# Side-chain swaps in an antibody Fv against a DUF523 protein

The binder covered a mixed surface on a DUF523 domain-containing protein from Thermodesulfobacteriota: a basic N-terminal stretch, the ends of two helices, and neighbouring loops and strands bearing hydrophobic side chains and threonines.

Target: MKRSRKILILCHCLLNANAKVRPLATYPGVLMDALEPYLRQGVGIVQLPCPESSYLGINRWGMSKEQYDHPHFRRHCRHILTPVLDQVETYCASGCEIIGVVGADGSPNCGIHQTPMGYNGGVIGASEPVEEQIGGVHLSAGTGVFMKELKQMLAEKNITTTFMAIDEKNPGEMRTET

Starting Fv: VH: QVQLQESGPGLVKPSETLSLTCTVSGFTIKYYNWHWVRQAPGKGLEWLGVIYLDRDTSYNTPFTSRLTISVDTSKNQFSLKLSSVTAADTAVYYCARSDNTAFDHWGQGTLVTVSS VL: EIVLTQSPDFQSVTPKEKVTITCRASQSLLHLLHWYQQKPDQSPKLLIKHASILDSGIPSRFSGSGSGTDFTLTINSLEAEDAATYYCQQNLELDWTFGQGTKLEIK

Predicted structure:
């Protein structure tokens, strides 16, 4: 039996929901229903590091794309992606195909088509209640901060692939970038 | 920019070896995967085989005993040899480049006729 | 071997019409299905990769959809220059295969 020469790159939480912000997990660990067809076809898996938990820890608040999109965090994303992309480059050098990168739409970092926006921070205990401070949060078209850095780094290496997403509110579906 | 061009004899006698070369310009052959595809007159496309970036090869099953694909990095070329040809091997032969996805560049094609 | 069956084999079409070509696979391809255009006396040209992603420089009137076993190439508002033969191709599993082709002619 020959190796498949096919690699799928997954955002961290698709293989480990324990890394998600607590109320966002809708499956216990691995999102098996979305991934099983790929696994059964012999596609190899590369799991990305989680940019949020490695920066803020597990007990973090859910945050908007605006809150993550700053120089320190973008540099952090590139730092943690470097060893993974060295590995991906090695697979490409052996003739493997990177058939896709799978993100999670609705994530400020791992979204492909949609990210949460509309909050730039606030103060607990301000005259405006927290519920009103966050009332403008909504999903907008756009790519997450981490995925944007990943796209740029892959382009720098001349590695082309298809970006796909799972909707965090409808996790049984996988949609390609259009 | 990236250009592929097939060259070789347009006529080959039955039972002999068909030999073609694809010259790549505007890009180094050290990267990507390199393929041969053929098309019999009035027929569809048929994948013949690939030479990978790591220089391993994969051949379409009916051709495994007759087909050899090789690369000459110093000339930026890769080649096809198909032994024991018959009239059924008459076709336009294309070389093609594959990125990690699909055949993104094709040569212009060369007709090879197998005839006594 | 993965067999790709295109439909129709041939279609005579009027300019400005919407044209739909289908490709059915003998087993799931996930999204690893690609479309090529071959004009008369020319080499094939990549149109769509991974079922739905237009290649660079391809006009937006072309679109692709589908996953698994059923895939569709759509040409919105056909132009005369689109008269060609269209092929689907899979690279999920060796041996790599093409569909038999769909020829479009302009009325």
């Amino acid at each position: 039996m020959k190796r498949s020469r096919k690699i799928l790159i997954l955002c961290h939480c698709l293989l480990n929901a324990n890394a998600k912000v607590r109320p966002l997990a809708t499956y216990p660990g691995v999102l098996m229903d979305a991934l099983e067809p790929y696994l059964r076809q012999g596609v190899g898996i590369v799991q990305l590091p989680c940019p949020e938990s490695s920066y803020l820890g597990i007990n973090r608040w859910g945050m908007s794309k605006e809150q993550y999109d700053h120089p320190h965090f973008r540099r952090h994303c590139r730092h943690i992606l470097t060893p993974v992309l060295d590995q991906v480059e090695t697979y490409c050098a052996s003739g493997c195909e990177i058939i896709g990168v799978v993100g999670a739409d609705g994530s400020p970092n791992c979204g492909i088509h949609q990210t949460p926006m509309g909050y730039n921070g606030g103060v607990i205990g301000a005259s405006e209640p927290v519920e009103e401070q966050i009332g403008g949060v909504h999903l907008s078209a756009g790519t997450g901060v981490f995925m944007k850095e990943l796209k740029q780094m892959l382009a720098e290496k001349n590695i082309t692939t298809t970006f796909m997403a799972i909707d965090e509110k409808n996790p049984g579906e996988m949609r390609t970038e259009t | 920019q990236v250009q592929l061009q097939e060259s070789g004899p347009g006529l080959v006698k039955p039972s002999e070896t068909l030999s073609l070369t694809c010259t790549v310009s505007g890009f180094t052959i050290k990267y990507y995967n390199w393929h041969w595809v053929r098309q019999a007159p009035g027929k569809g496309l048929e994948w013949l085989g690939v030479i990978y970036l790591d220089r391993d090869t994969s051949y379409n099953t009916p051709f495994t005993s007759r087909l050899t694909i090789s690369v000459d990095t110093s000339k930026n070329q890769f080649s096809l040899k198909l032994s024991s040809v018959t009239a059924a091997d008459t076709a336009v032969y294309y070389c093609a480049r594959s990125d990690n996805t699909a055949f993104d560049h094709w040569g212009q094609g060369t007709l090879v006729t197998v005839s006594s | 071997e993965i067999v790709l069956t295109q439909s129709p084999d041939f279609q005579s079409v009027t300019p400005k019409e919407k044209v739909t070509i289908t490709c059915r696979a003998s087993q799931s391809l996930l999204h690893l299905l690609h479309w090529y255009q071959q004009k008369p006396d020319q080499s094939p040209k990549l149109l769509i990769k991974h079922a739905s992603i237009l290649d660079s420089g391809i006009p937006s009137r072309f679109s692709g959809s589908g996953s698994g076993t059923d895939f569709t190439l759509t040409i919105n508002s056909l132009e005369a220059e689109d008269a060609a033969t269209y092929y689907c191709q899979q690279n999920l599993e060796l041996d790599w295969t093409f569909g038999q082709g769909t020829k479009l002619e302009i009325k």

All structures and binding outcomes came from a predictive model, and none was measured experimentally. Numbering runs sequentially along each chain rather than by an antibody scheme. Binder residues are marked VH or VL, and unmarked residues belong to the target.

At the start, VH Asp54 and VH Asp56 formed salt bridges with Arg5, while VH Tyr52 lay against Arg5 and Gly95. VL Leu30, VL His31 and VL Leu32 together covered Lys6, Pro37, Tyr38, Gln41, Ile99 and Met164. Each trial modified the incumbent, the best design so far.

## Trial 1

VH Asn33Arg with VL Leu92Lys left predicted affinity about level, so the starting design remained the incumbent. VH Asn33 had only grazed Gly95, whereas the arginine hydrogen-bonded to the Cys96 backbone and rested on Glu97. The lysine kept the leucine's backbone bond to Lys6 and contact with Gln41, adding a hydrogen bond to the latter. Elsewhere, VL Asn91 lost its bond to Glu97, possibly offsetting the gains.

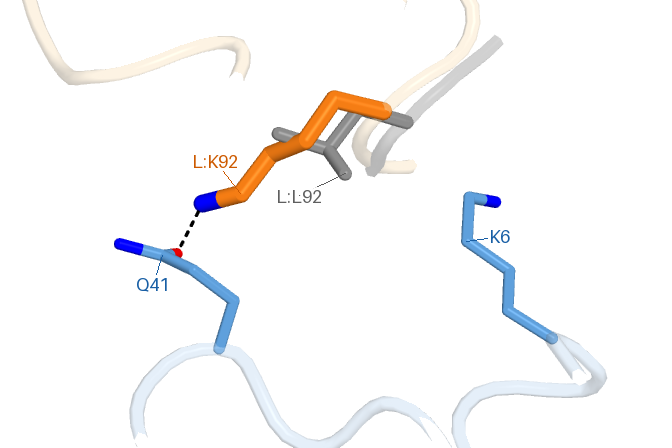
VL Leu92Lys is shown with the old side chain gray, the new one orange, and target Lys6 and Gln41 blue. Throughout, dashed lines are the polar contacts of just the one model drawn; the text goes by what most predictions agree on, which may be fewer bonds.

## Trial 2

The pair VH Tyr52Glu and VL His50Gln underperformed in silico. The tyrosine had covered Arg5 and Gly95, and the histidine had touched Ile99 and hydrogen-bonded to Thr162. The variant could not be placed reliably. Trading two flat rings for flexible polar chains may have cost packing.

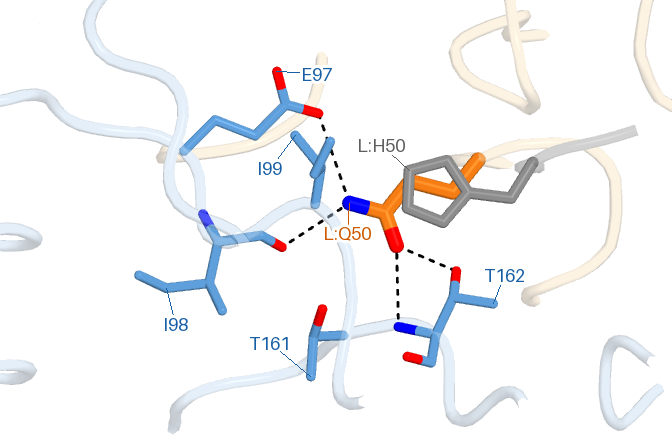
VL His50Gln is shown near target Glu97, Ile99 and Thr162.

## Trial 3

With VH Tyr52Trp and VL Leu32Lys, predicted affinity fell. No dependable binding geometry emerged. The leucine had rested against Lys6 and Ile99, where a positive charge would plausibly be unwelcome, and tryptophan may have crowded the tyrosine's site by Arg5.

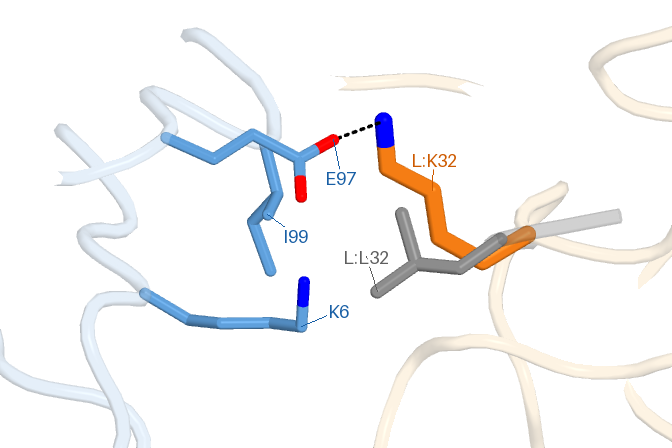
VL Leu32Lys appears beside target Lys6, Glu97 and Ile99.

## Trial 4

The predicted effect of VH Asp54Trp, VH Asp56Ile, VH Thr101His and VL Asn91Asp was negative. These swaps removed both carboxylates paired with Arg5 and put an acid where VL Asn91 had bonded to Glu97. VH Thr101 had lacked a steady contact. Poorer charge matching was a likely cause, though the new pose was uncertain.

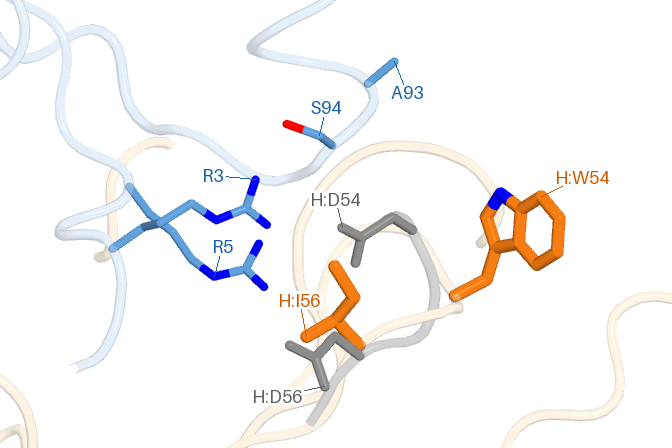
VH Asp54Trp and VH Asp56Ile are laid onto the earlier design's pose near target Arg3, Arg5, Ala93 and Ser94.

## Trial 5

VL Leu32Ile plus VL Leu92Pro was inferior by the score. The leucines had both engaged Lys6, along with Ile99 and Gln41 respectively, and their replacements could not be located with confidence. Isoleucine branches close to the backbone and proline restricts it, so either might have distorted the fit.

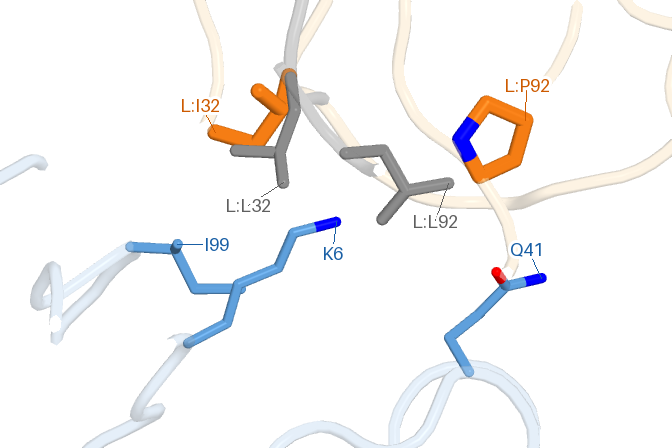
VL Leu32Ile and VL Leu92Pro appear with target Lys6, Gln41 and Ile99.

## Trial 6

Combining VH Asp54Gln, VH Thr101Ser, VL His31Trp and VL Leu92Asp lowered predicted affinity. The modelled complex was too uncertain to interpret. Possible costs included neutralizing a partner of Arg5, enlarging the histidine that bonded to Tyr38, and losing the leucine against Gln41.

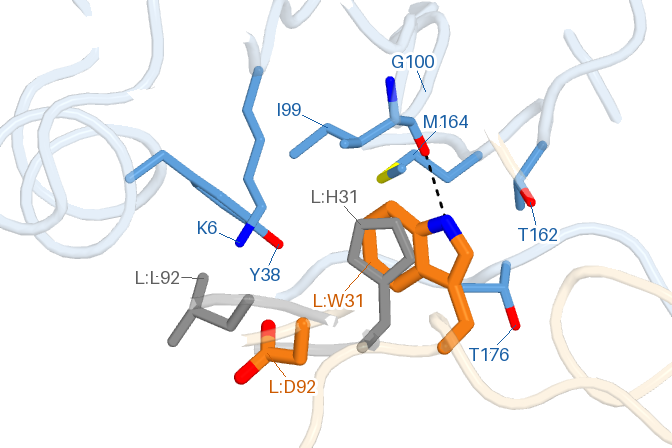
VL His31Trp and VL Leu92Asp are drawn with target Lys6, Tyr38, Ile99 and Met164.

## Trial 7

VH Tyr32Thr and VH Tyr52Glu together underperformed the incumbent in silico. Again no trustworthy pose resulted. VH Tyr32 had merely brushed Asn158, so suspicion fell on losing the ring against Arg5, although that swap was never tested alone.

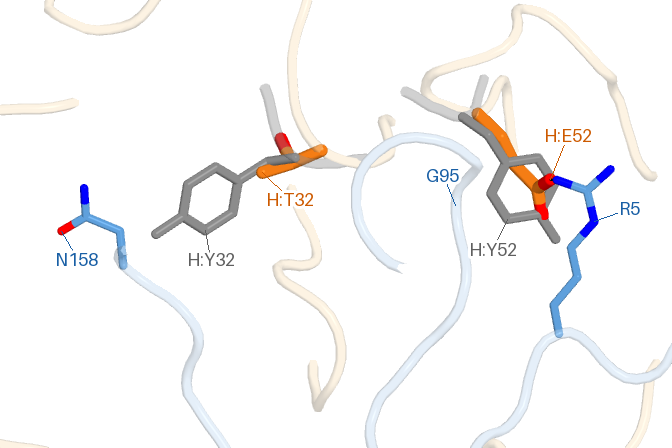
VH Tyr52Glu and VH Tyr32Thr are shown with target Arg5, Gly95 and Asn158.

## Trial 8

After VH Leu53Ala and VH Asp99Leu, predicted affinity rose sharply, and both swaps entered the incumbent. VH Leu53 had pressed on Cys92 and Ala93, whereas alanine only skimmed residues Cys92 to Gly95. VH Leu99 settled against Thr160, which the aspartate had scarcely reached.

VH Asn33 gained a hydrogen bond to the Gly95 backbone and VH Asp54 a salt bridge with Arg3, while some packing elsewhere disappeared. Less bulk may have let the loops seat better, or the new leucine may have suited the threonine's methyl group; the contributions could not be separated.

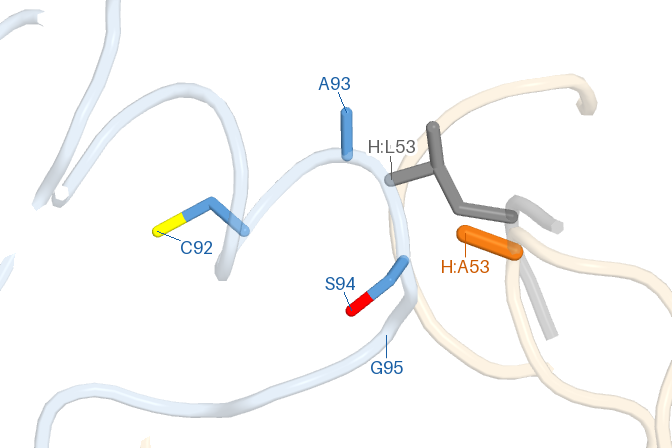
VH Leu53Ala appears beside target Cys92, Ala93, Ser94 and Gly95.

## Trial 9

VH Tyr52Phe, VH Thr57Asp, VH Ser58Arg and VL Leu92Phe had a negative predicted effect. Both phenylalanines preserved their predecessors' contacts. However, VH Asp57 lost the threonine's backbone bond to Lys2, and VH Arg58 replaced a serine bonded to Lys2 with a positive charge near Lys2 and Arg5. Repulsion probably outweighed its new bond to the Arg3 backbone.

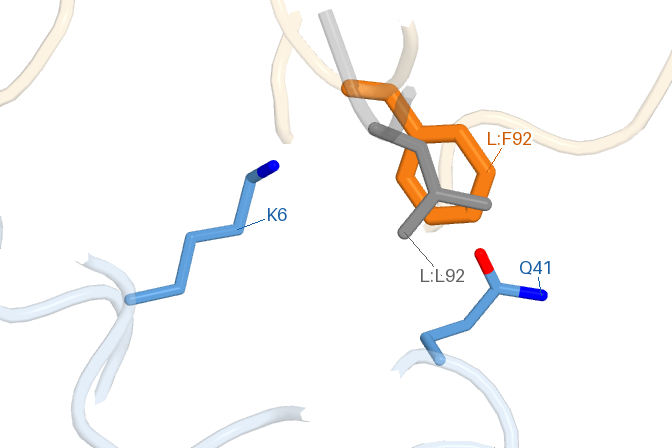
VL Leu92Phe is drawn with target Lys6 and Gln41.

## Trial 10

The variant with VH Ser58Asp, VL Ile53Val, VL Glu93Leu and VL Asp95Pro outperformed the incumbent in silico and replaced it. At VH 58, the hydrogen bond to Lys2 became a salt bridge, a plausible source of the gain given the previous trial. Valine sat more loosely on Thr162 and Thr176 than isoleucine had, and VL Ser52 lost its bond to Thr176. VL positions 93 and 95 made no steady contact before or after.

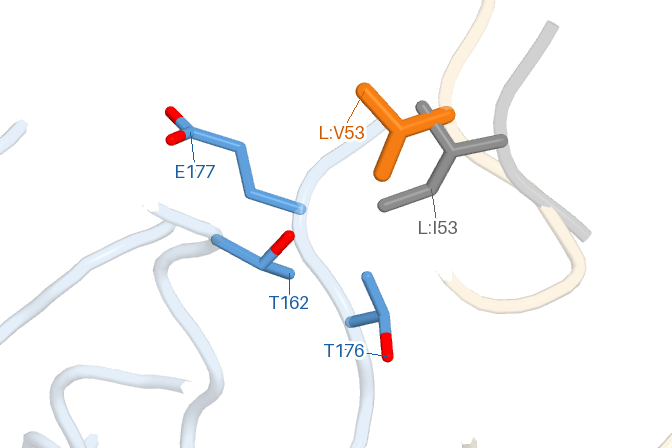
VL Ile53Val is shown near target Thr162, Thr176 and Glu177.

## Trial 11

VH Ala53Thr with VL Val53Ile proved inferior by the score. Both positions had touched the target only lightly. Threonine now hydrogen-bonded to the Ala93 and Gly95 backbones, isoleucine regained its packing on Thr162 and Thr176, and the VL Ser52 bond returned. These richer contacts did not explain the decline.

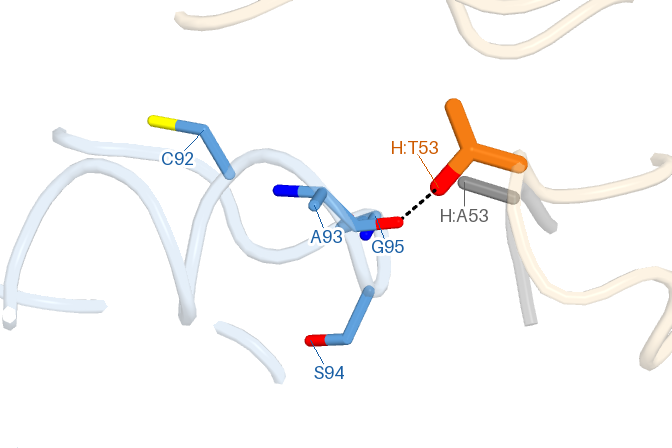
VH Ala53Thr appears with target Cys92, Ala93, Ser94 and Gly95.

## Trial 12

For VH Ala53Gly and VH Ser98Tyr, the predicted effect was roughly neutral, and neither was kept. Glycine turned alanine's light contact into a backbone-to-backbone bond with Ser94. Tyrosine exchanged the serine's hydrogen bond to Glu97 for packing, and VH Thr101 also lost its bond there. Gains and losses may have cancelled.

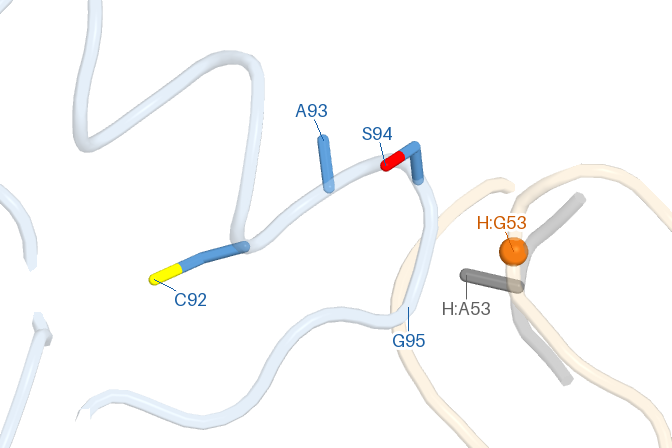
VH Ala53Gly is drawn beside target Cys92, Ala93, Ser94 and Gly95.

## Trial 13

VH Tyr32Arg and VH Asn100Asp left predicted affinity essentially unchanged, and the incumbent stayed. Arginine bonded to the backbone of Asn158, which tyrosine had hardly touched. The aspartate gave up the asparagine's bonds to the Ile98 and Thr160 backbones, instead contacting Thr161 and bonding to Thr162. Overall, this looked like an even exchange.

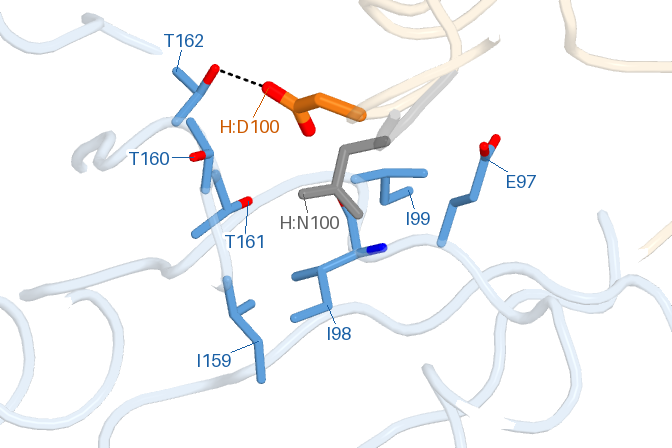
VH Asn100Asp is shown near target Ile98, Thr160, Thr161 and Thr162.

## Trial 14

With VH Ala53Leu and VL Leu30Ile, predicted affinity fell steeply. The restored leucine pressed against Ala93 and Gly95, which alanine had only skimmed. VL Ile30 retained Tyr38 but lost the packing on Pro37 and Gln41. Added bulk at the first site, reduced coverage at the second, or both could have been responsible.

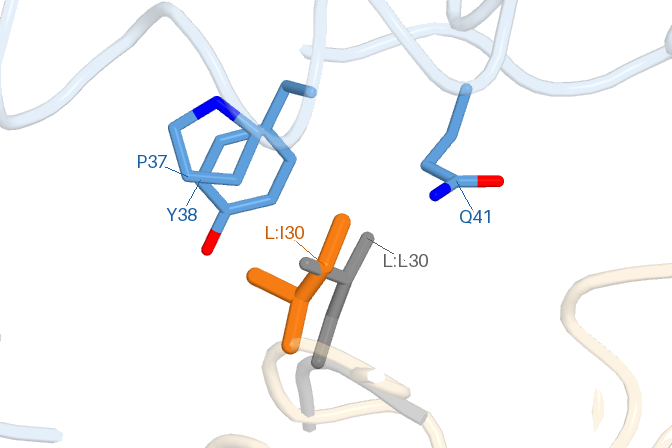
VL Leu30Ile appears with target Pro37, Tyr38 and Gln41.

## Trial 15

VL Leu29Val plus VL Val53Ala was superior by the score, and both swaps were carried forward. Neither residue at VL 29 contacted the target steadily. Like valine, alanine grazed Thr162, Thr176 and Glu177, and it also brushed Thr178. The contacts offered little explanation, though a smaller side chain may have accommodated the target's C-terminal tail.

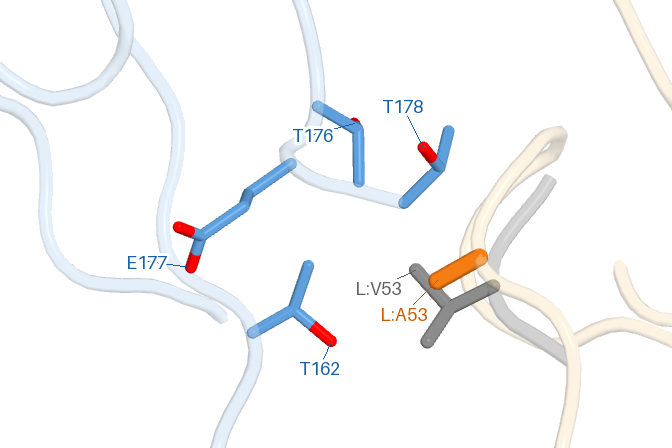
VL Val53Ala is drawn near target Thr162, Thr176, Glu177 and Thr178.

## The resulting design

The trial 15 variant was the overall best, with predicted affinity far above the start and a confidently modelled interface. It carried Leu53Ala, Ser58Asp and Asp99Leu in VH, and Leu29Val, Ile53Ala, Glu93Leu and Asp95Pro in VL.

Final Fv: VH: QVQLQESGPGLVKPSETLSLTCTVSGFTIKYYNWHWVRQAPGKGLEWLGVIYADRDTDYNTPFTSRLTISVDTSKNQFSLKLSSVTAADTAVYYCARSLNTAFDHWGQGTLVTVSS VL: EIVLTQSPDFQSVTPKEKVTITCRASQSVLHLLHWYQQKPDQSPKLLIKHASALDSGIPSRFSGSGSGTDFTLTINSLEAEDAATYYCQQNLLLPWTFGQGTKLEIK

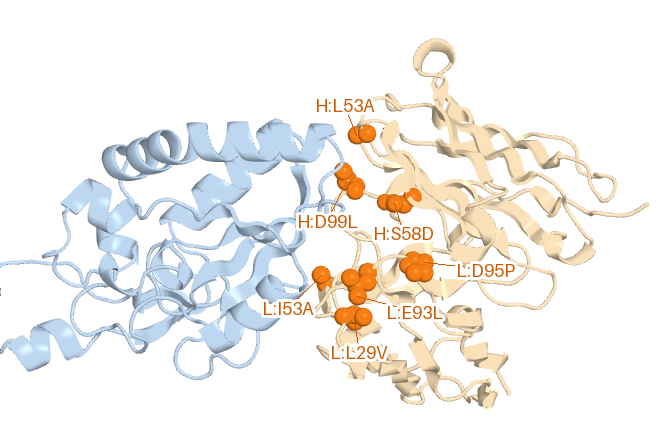
The final complex is shown with the target pale blue, the binder pale orange, and side chains differing from the start as orange spheres.

## What this target wanted

Because swaps always came in groups, preferences at single positions remained inferences. The predictions favored aspartates at VH 54, 56 and 58 facing Lys2, Arg3 and Arg5, with VH Tyr52 against Arg5. They also favored small side chains at VH 53, by the helix end at Ser94, and at VL 53, near the tail.

In the best model, VL Leu30, VL Leu32 and VL Leu92 supplied hydrophobic packing, while VL His31 and VL His50 combined ring contacts with hydrogen bonds to Tyr38 and Thr162. The amides of VH Asn33 and VH Asn100 engaged exposed target backbone.

The predictions argued against positive charge facing the basic N-terminus, removing the acids paired with it, enlarging either position 53, and disturbing the leucines at VL 30 and 32. Extra contacts alone did not reliably raise predicted affinity.